# Fitting a minibinder to a universal stress protein

How do you hold on to a surface where greasy side chains lie among charged ones? A binder has to cover the hydrocarbon without stranding a charge away from water. That is our problem on a nucleotide-binding universal stress protein of the UspA family, from Rhodobacterales.

Here is the target: MTGKIIVATDGSATGNRAVDFAAALSEKFGKDLCVVHVLMYGRPSKEVAKMAESEGIVLPVAPDDATRQSAFSMRFPSAADEVSMAKAISALGDRIAEHAKQRAQDAGARNVTIQMCAGDIADEILDVAEAEKADVLVLGRRGLGRVREVLLGSVSQKVLHNADCTVVIVP

And here is our 72-residue starting binder: MSERRRRAIERFRELARKFRRKKLTSSEYREALKYLSNPEDFELFKDVFPDPDDFFAFLLLVIEVARREERQ

A model of the two together, with the target as the first chain:
Amino acid sequence: MTGKIIVATDGSATGNRAVDFAAALSEKFGKDLCVVHVLMYGRPSKEVAKMAESEGIVLPVAPDDATRQSAFSMRFPSAADEVSMAKAISALGDRIAEHAKQRAQDAGARNVTIQMCAGDIADEILDVAEAEKADVLVLGRRGLGRVREVLLGSVSQKVLHNADCTVVIVP
Amino acid sequence: MSERRRRAIERFRELARKFRRKKLTSSEYREALKYLSNPEDFELFKDVFPDPDDFFAFLLLVIEVARREERQ
């Protein structure tokens, strides 16, 4: 095992469990840990909503965002509204990633870094795994997309089908 | 359209190409932010991206780089 351990998180409870597992691997094997967060918006998890409230980050709420497939397909009334949404997503993403980094460090992870990404969630995660020469990529079973799934989330399925490294799915 | 605006759009196209190849520097993200801060030209810059989803991903990273520099 010569590469890094990578964990992708959306700040949800499942994402946090993935971070804990990845941190344990980092500590046990003495391997650097990279935390990946793909910036996106939509209906936040309870954990992310609480974080936004405690940090004073106000997310614009569209009444029917649950029907949209991608945040990037939203139509905005003005440039100012589009920029404001991007600022809120970025601010929340920074807090999610820093919280995950702190959580991993507290669990003994080695040399924790952050990669902030934007775009297709699975594609961005796969690109980081390739660029960082990942030995292990850790994901939550669910919580990386907007679709409620009973078994394996769509992001996790796409990553499993396309990754060239060991993938660990954390329930 | 003024010559200054034309030059800005042509420069922005170059930044967009570099973004797609994942070769933008932090200073080039800051340059992009300056263009996107002018509301009169925003739609012209957005139209450089054929896919609006790619534009929004670019906008997110432009803002993320700016925010990261404020923290340091």

Every structure and binding outcome here is computed, and none is measured.

The binder's fourth helix lies against a target helix carrying E82, A86 and S90, and reaches a strand at M116. Each candidate makes one or more swaps in the incumbent, our best design so far, and is compared with it. Swapped residues always belong to the binder.

## D53->R

Introduced into the starting design, D53->R produces a predicted gain in binding. The aspartate in helix 4 touches target F72 and hydrogen-bonds to S73. Arginine simply rests against S73, and binder L60 also loses F72, so the contacts don't explain the gain. This becomes the incumbent.

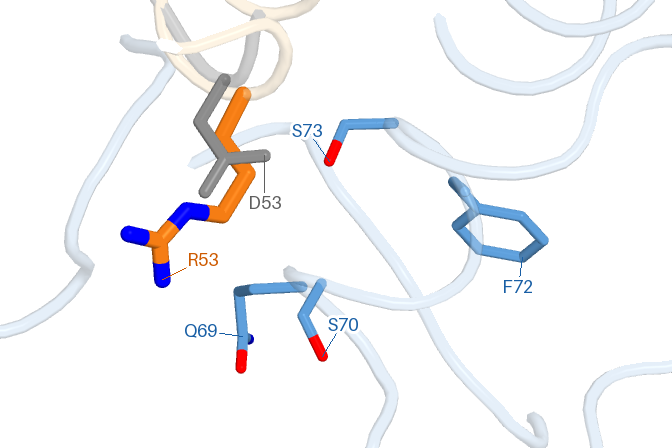
D53->R near target F72 and S73, with the old side chain gray, the new one orange and target residues blue. The close-ups each come from a single predicted structure, whose polar contacts are dashed; a bond that most other predictions lack is treated as absent in the text.

## F42->H/F55->H/L60->A

Predicted engagement by the F42->H/F55->H/L60->A variant wanes sharply, and no reliable complex emerges. In the incumbent, F42 in helix 3 covers target A79, E82 and V83, F55 leans on E82, and L60 sits among L39, A86, I89 and A118. Losing so much nonpolar surface is a likely cause, but we can't divide the blame.

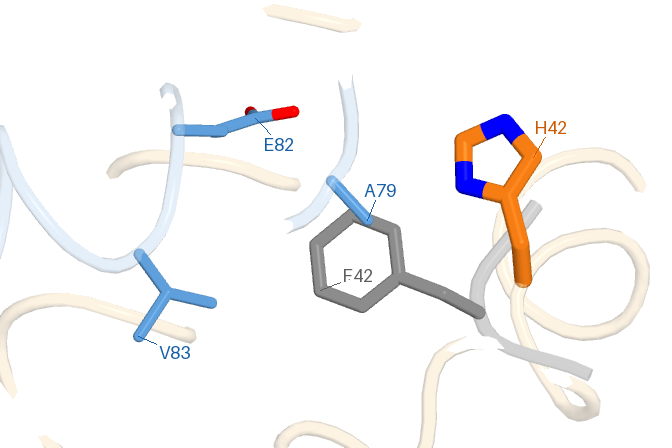
F42->H beside target A79, E82 and V83, with the variant laid onto the incumbent's pose.

## L61->W/I63->V/R67->E

L61->W/I63->V/R67->E is predicted to reduce affinity greatly, leaving the binder without a trustworthy placement. L61 normally meets target C117 and A118, and I63 meets A86 and K87. R67 forms a salt bridge with target D94, which glutamate would be expected to repel, though the size changes may also matter.

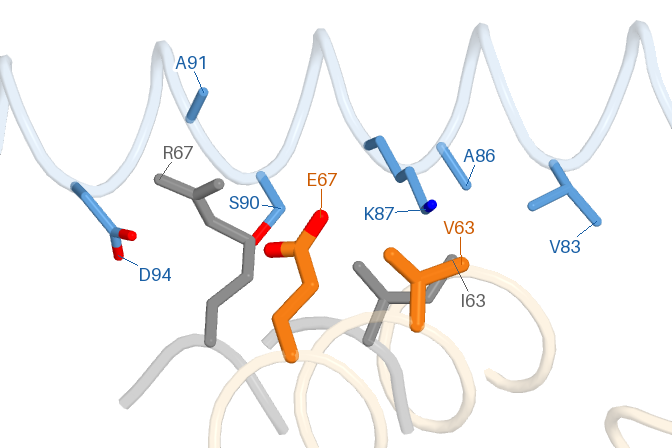
I63->V/R67->E near target A86, K87, S90 and D94.

## L60->A

On its own, L60->A produces a large loss in predicted binding. Leucine reaches target L39, A86, I89 and A118, whereas alanine only grazes L39, A86 and S90. Binder R67 also trades its D94 salt bridge for a hydrogen bond to the K87 backbone. With these neighbors, a methyl group seems to leave the patch underfilled.

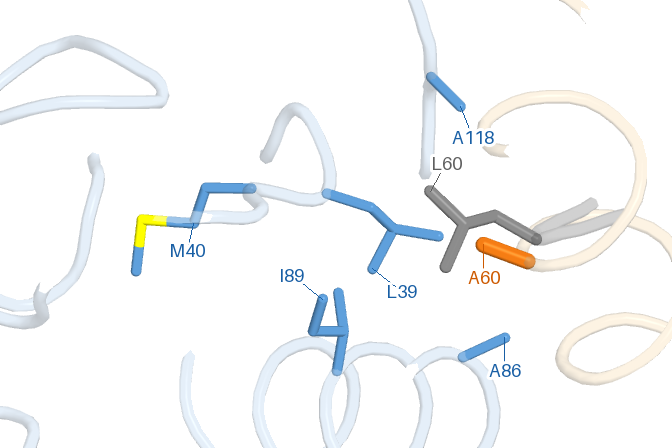
L60->A among target L39, A86, I89 and A118.

## L61->F

Modelled engagement by the L61->F variant weakens. The ring meets the same target residues as leucine, C117 and A118. Binder E64 picks up target L39, but L60 loses A118, so perhaps the ring competes with that leucine for room.

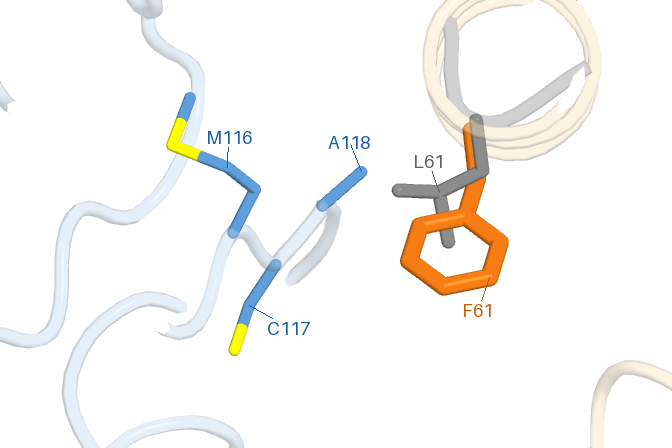
L61->F beside target M116, C117 and A118.

## K46->N/R53->Q/L60->M

K46->N/R53->Q/L60->M is predicted to cut affinity severely, with no dependable bound arrangement. Asparagine cannot reproduce the salt bridge from K46 to target E82. The same candidate alters the residue on target S73 and puts a more flexible chain at 60, so the cause stays open.

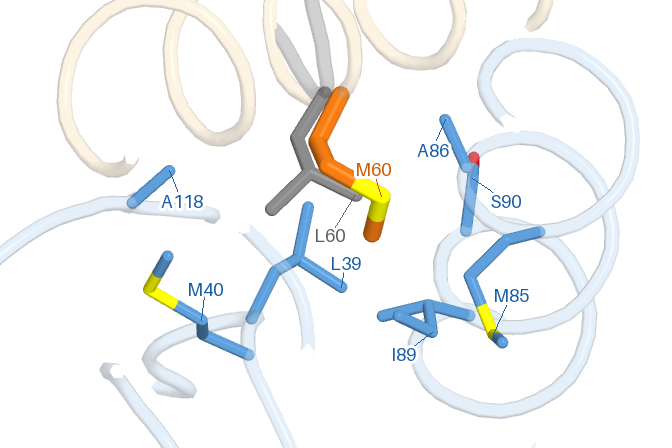
L60->M near target L39, A86, I89 and A118, with the variant laid onto the incumbent's pose.

## S37->E/F42->H

Introduced into the incumbent, S37->E/F42->H produces a predicted loss in binding. Position 37, in helix 2, goes from no steady contact to a salt bridge with target K87. Histidine at 42 keeps A79 and hydrogen-bonds to E82, but gives up V83. The new polar links apparently don't repay the lost nonpolar cover.

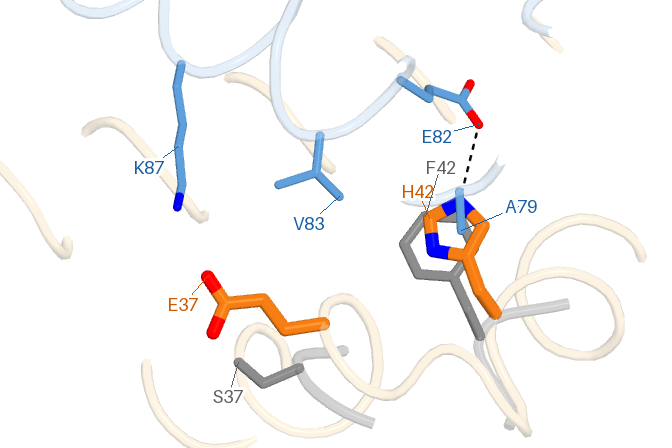
S37->E/F42->H near target A79, E82, V83 and K87.

## L60->A/R68->K

Predicted engagement by the L60->A/R68->K variant falls steeply, and the complex becomes uncertain. R68 only brushes target M116. Shortening L60 is the likelier culprit, since that alone is costly in this incumbent.

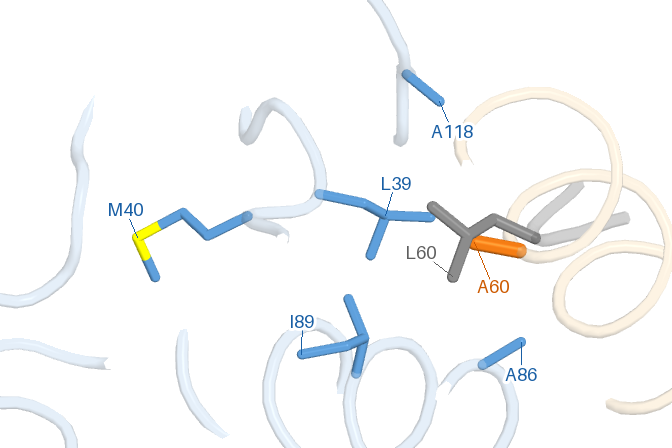
L60->A facing target L39, A86, I89 and A118.

## I9->L/L61->F

I9->L/L61->F is predicted to lower affinity greatly. Position 9, in helix 1, has no steady target contact either way. F61 again meets target C117 and A118 while binder L60 loses A118. The contacts don't explain why the pair fares worse than L61->F alone.

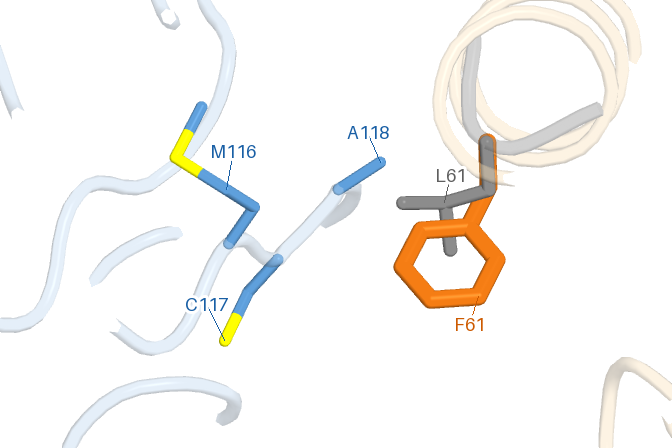
L61->F against target M116, C117 and A118.

## S37->E/L60->A/E64->Y

Together, S37->E/L60->A/E64->Y produce a gain in predicted binding. E64 sits uncomfortably near target D94, acid beside acid. Tyrosine removes that charge, lies against D94 and M116, and has a backbone hydrogen bond with S90.

The helix seems to resettle. A60 touches only target A86, binder L61 exchanges C117 for M116, I63 gains S90, and R67 loses its D94 bridge. E37 makes no steady contact. Tyrosine may be compensating for the small alanine, but no candidate isolates it. All three swaps go forward in the new incumbent.

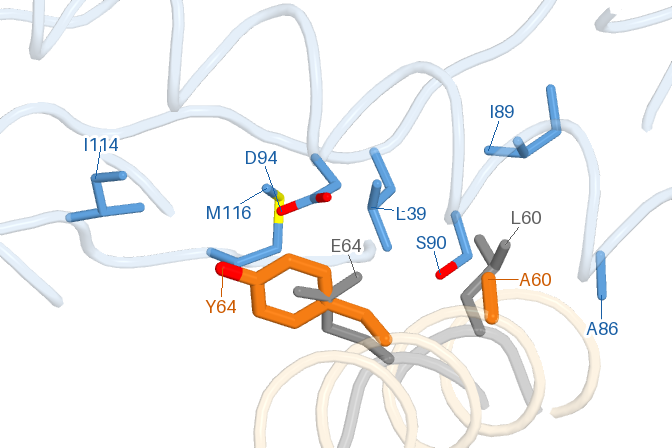
L60->A/E64->Y near target A86, S90, D94 and M116.

## F56->S/L59->N

Modelled engagement by the F56->S/L59->N variant drops drastically, and no convincing complex forms. In the incumbent, F56 nestles among target Y41, F76, E82, M85, A86 and I89, while L59 covers E82, V83 and A86. Small polar groups are probably poor partners for this largely greasy stretch.

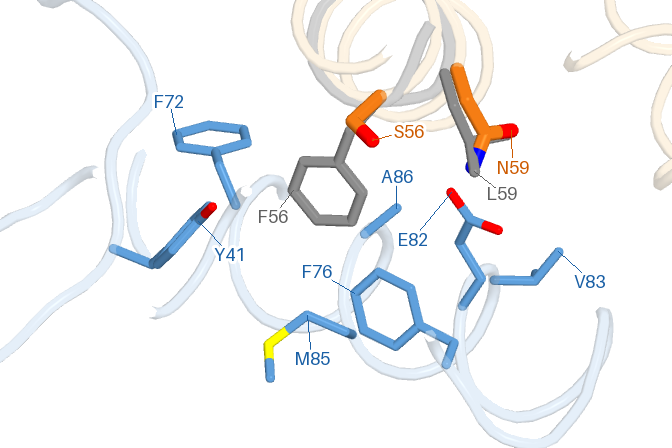
F56->S/L59->N near target F76, E82, V83, M85 and A86, with the variant laid onto the incumbent's pose.

## R53->M/L59->V

R53->M/L59->V is predicted to reduce affinity heavily, again without a reliable placement. R53 by now has no steady target contact, which points suspicion at 59. Valine is shorter than leucine and less comfortable in a helix, though we can't rule out an effect of the methionine.

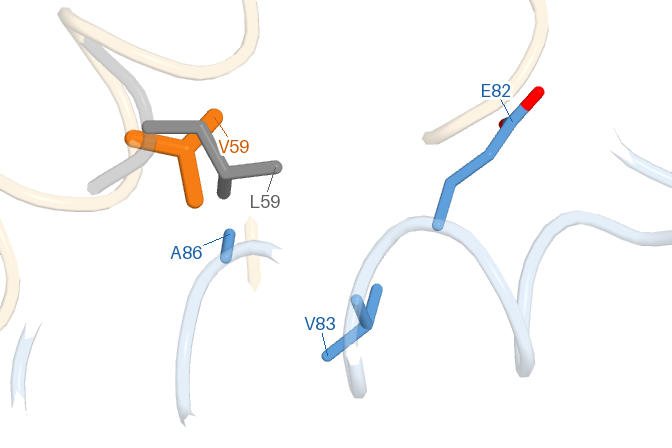
L59->V beside target E82, V83 and A86.

## F56->I

Introduced alone, F56->I produces a predicted loss in binding. Isoleucine keeps target E82 and M85 but lets go of Y41, F76, A86 and I89. Binder F55, A57 and L59 also lose contacts, while F19, K22 and A60 gain some. Being greasy seems insufficient here without the ring's reach.

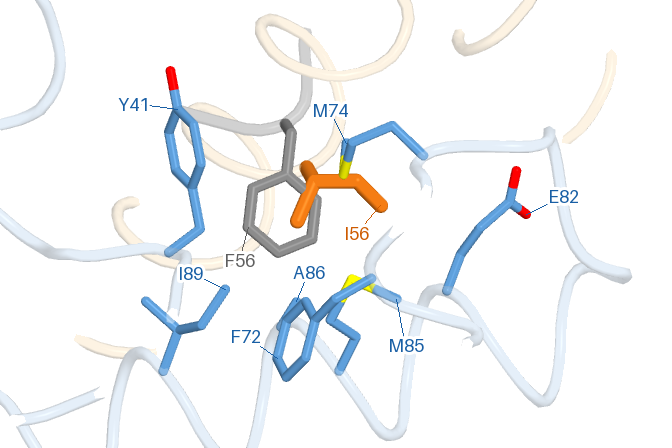
F56->I among target Y41, E82, M85, A86 and I89.

## F42->I

Predicted engagement by the F42->I variant wanes. Isoleucine retains target A79 but loses E82 and V83. Like histidine, it misses V83, which suggests that phenylalanine's broad nonpolar face suits this spot.

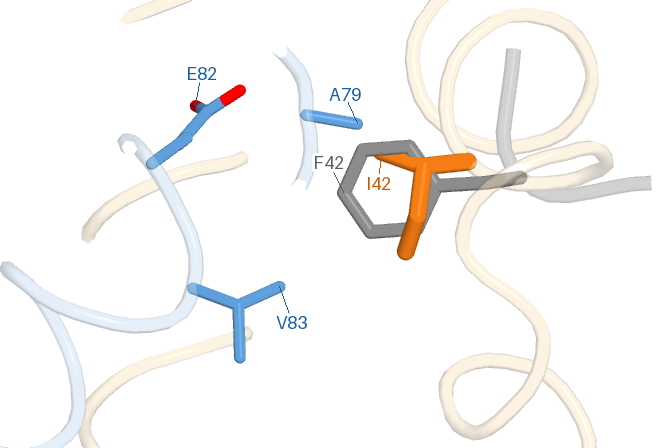
F42->I beside target A79, E82 and V83.

## R53->Y/F56->L/A60->M

R53->Y/F56->L/A60->M is predicted to weaken binding greatly. Tyrosine finds target S70 and M74, and methionine extends beyond A86 to L39 and I89, with a backbone hydrogen bond to S90. But leucine at 56 holds only M85. Losing the ring plausibly outweighs those additions, in line with F56->I.

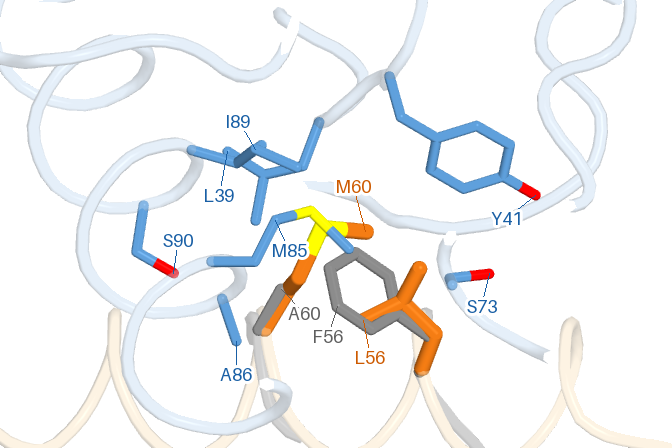
F56->L/A60->M near target L39, M85, A86, I89 and S90.

## R53->N/Y64->F/R71->S

In the incumbent, R53->N/Y64->F/R71->S produces a large loss in computed binding. Asparagine picks up target M74. Phenylalanine preserves the contacts with D94 and M116, and the backbone bond to S90 now comes from binder A60. Serine abandons the salt bridge from R71 to D94. That is an obvious suspect, although the missing tyrosine hydroxyl or the change at 53 may contribute.

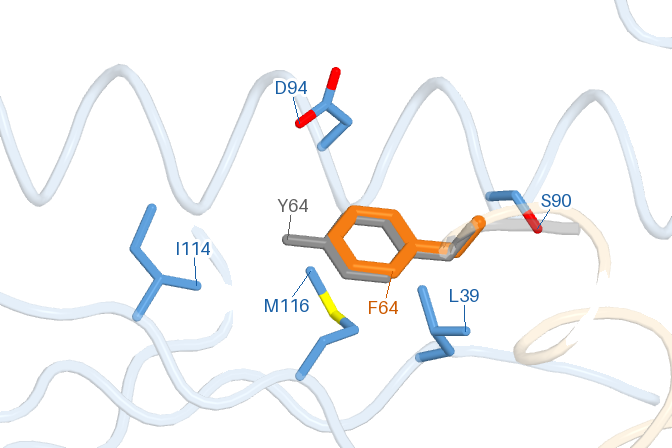
Y64->F near target S90, D94 and M116.

## A8->L/L61->F

Predicted engagement by the A8->L/L61->F variant intensifies. Leucine at 61 touches target L39 and M116, and phenylalanine adds C117 and A118. Binder A60 gains a backbone hydrogen bond to S90, and R67 recovers its D94 salt bridge.

Why might the ring help now? Position 60 holds alanine, which may leave room that leucine denied, and 64 has changed too. L8 makes no steady target contact, but we can't exclude an indirect effect. Both swaps are kept.

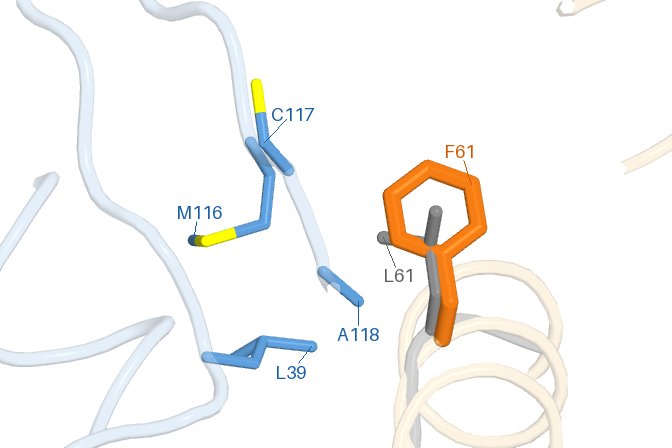
L61->F among target L39, M116, C117 and A118.

## What this target wants from a binder

That last candidate is our best overall, carrying A8->L/S37->E/D53->R/L60->A/L61->F/E64->Y. Its interface is modelled with confidence, and it is predicted to bind far better than the starting design.

Here is its sequence: MSERRRRLIERFRELARKFRRKKLTSSEYREALKYLENPEDFELFKDVFPDPRDFFAFLAFVIYVARREERQ

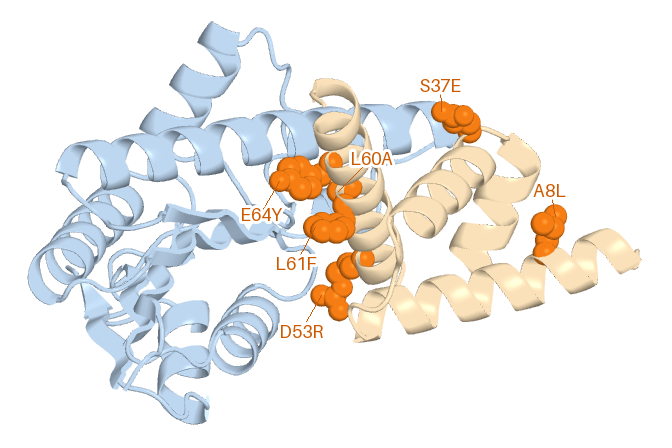
The final complex, with the target pale blue, the binder pale orange and the side chains that differ from the start as orange spheres.

The predictions favor a nonpolar center, with phenylalanine at binder 56 against target F76, M85, A86 and I89, and another at 42 over A79 and V83. Leucine at 59 and isoleucine at 63 flank target A86, though their replacements are only tested alongside other swaps.

They also favor treating binder 60, 61 and 64 as a unit. With glutamate at 64, leucines at 60 and 61 do best. The best design pairs a small 60 with aromatic rings at 61 and 64, over the target strand around M116.

Around the edge, the favored design meets target acids with positive charges: K22 at E124 and D127, K46 at E82, and R67 and R71 at D94. Arginine is preferred to aspartate at 53, for reasons the contacts leave unclear.

The predictions argue against smaller or polar replacements in the center, acids facing target D94, and shrinking 60 with nothing to compensate.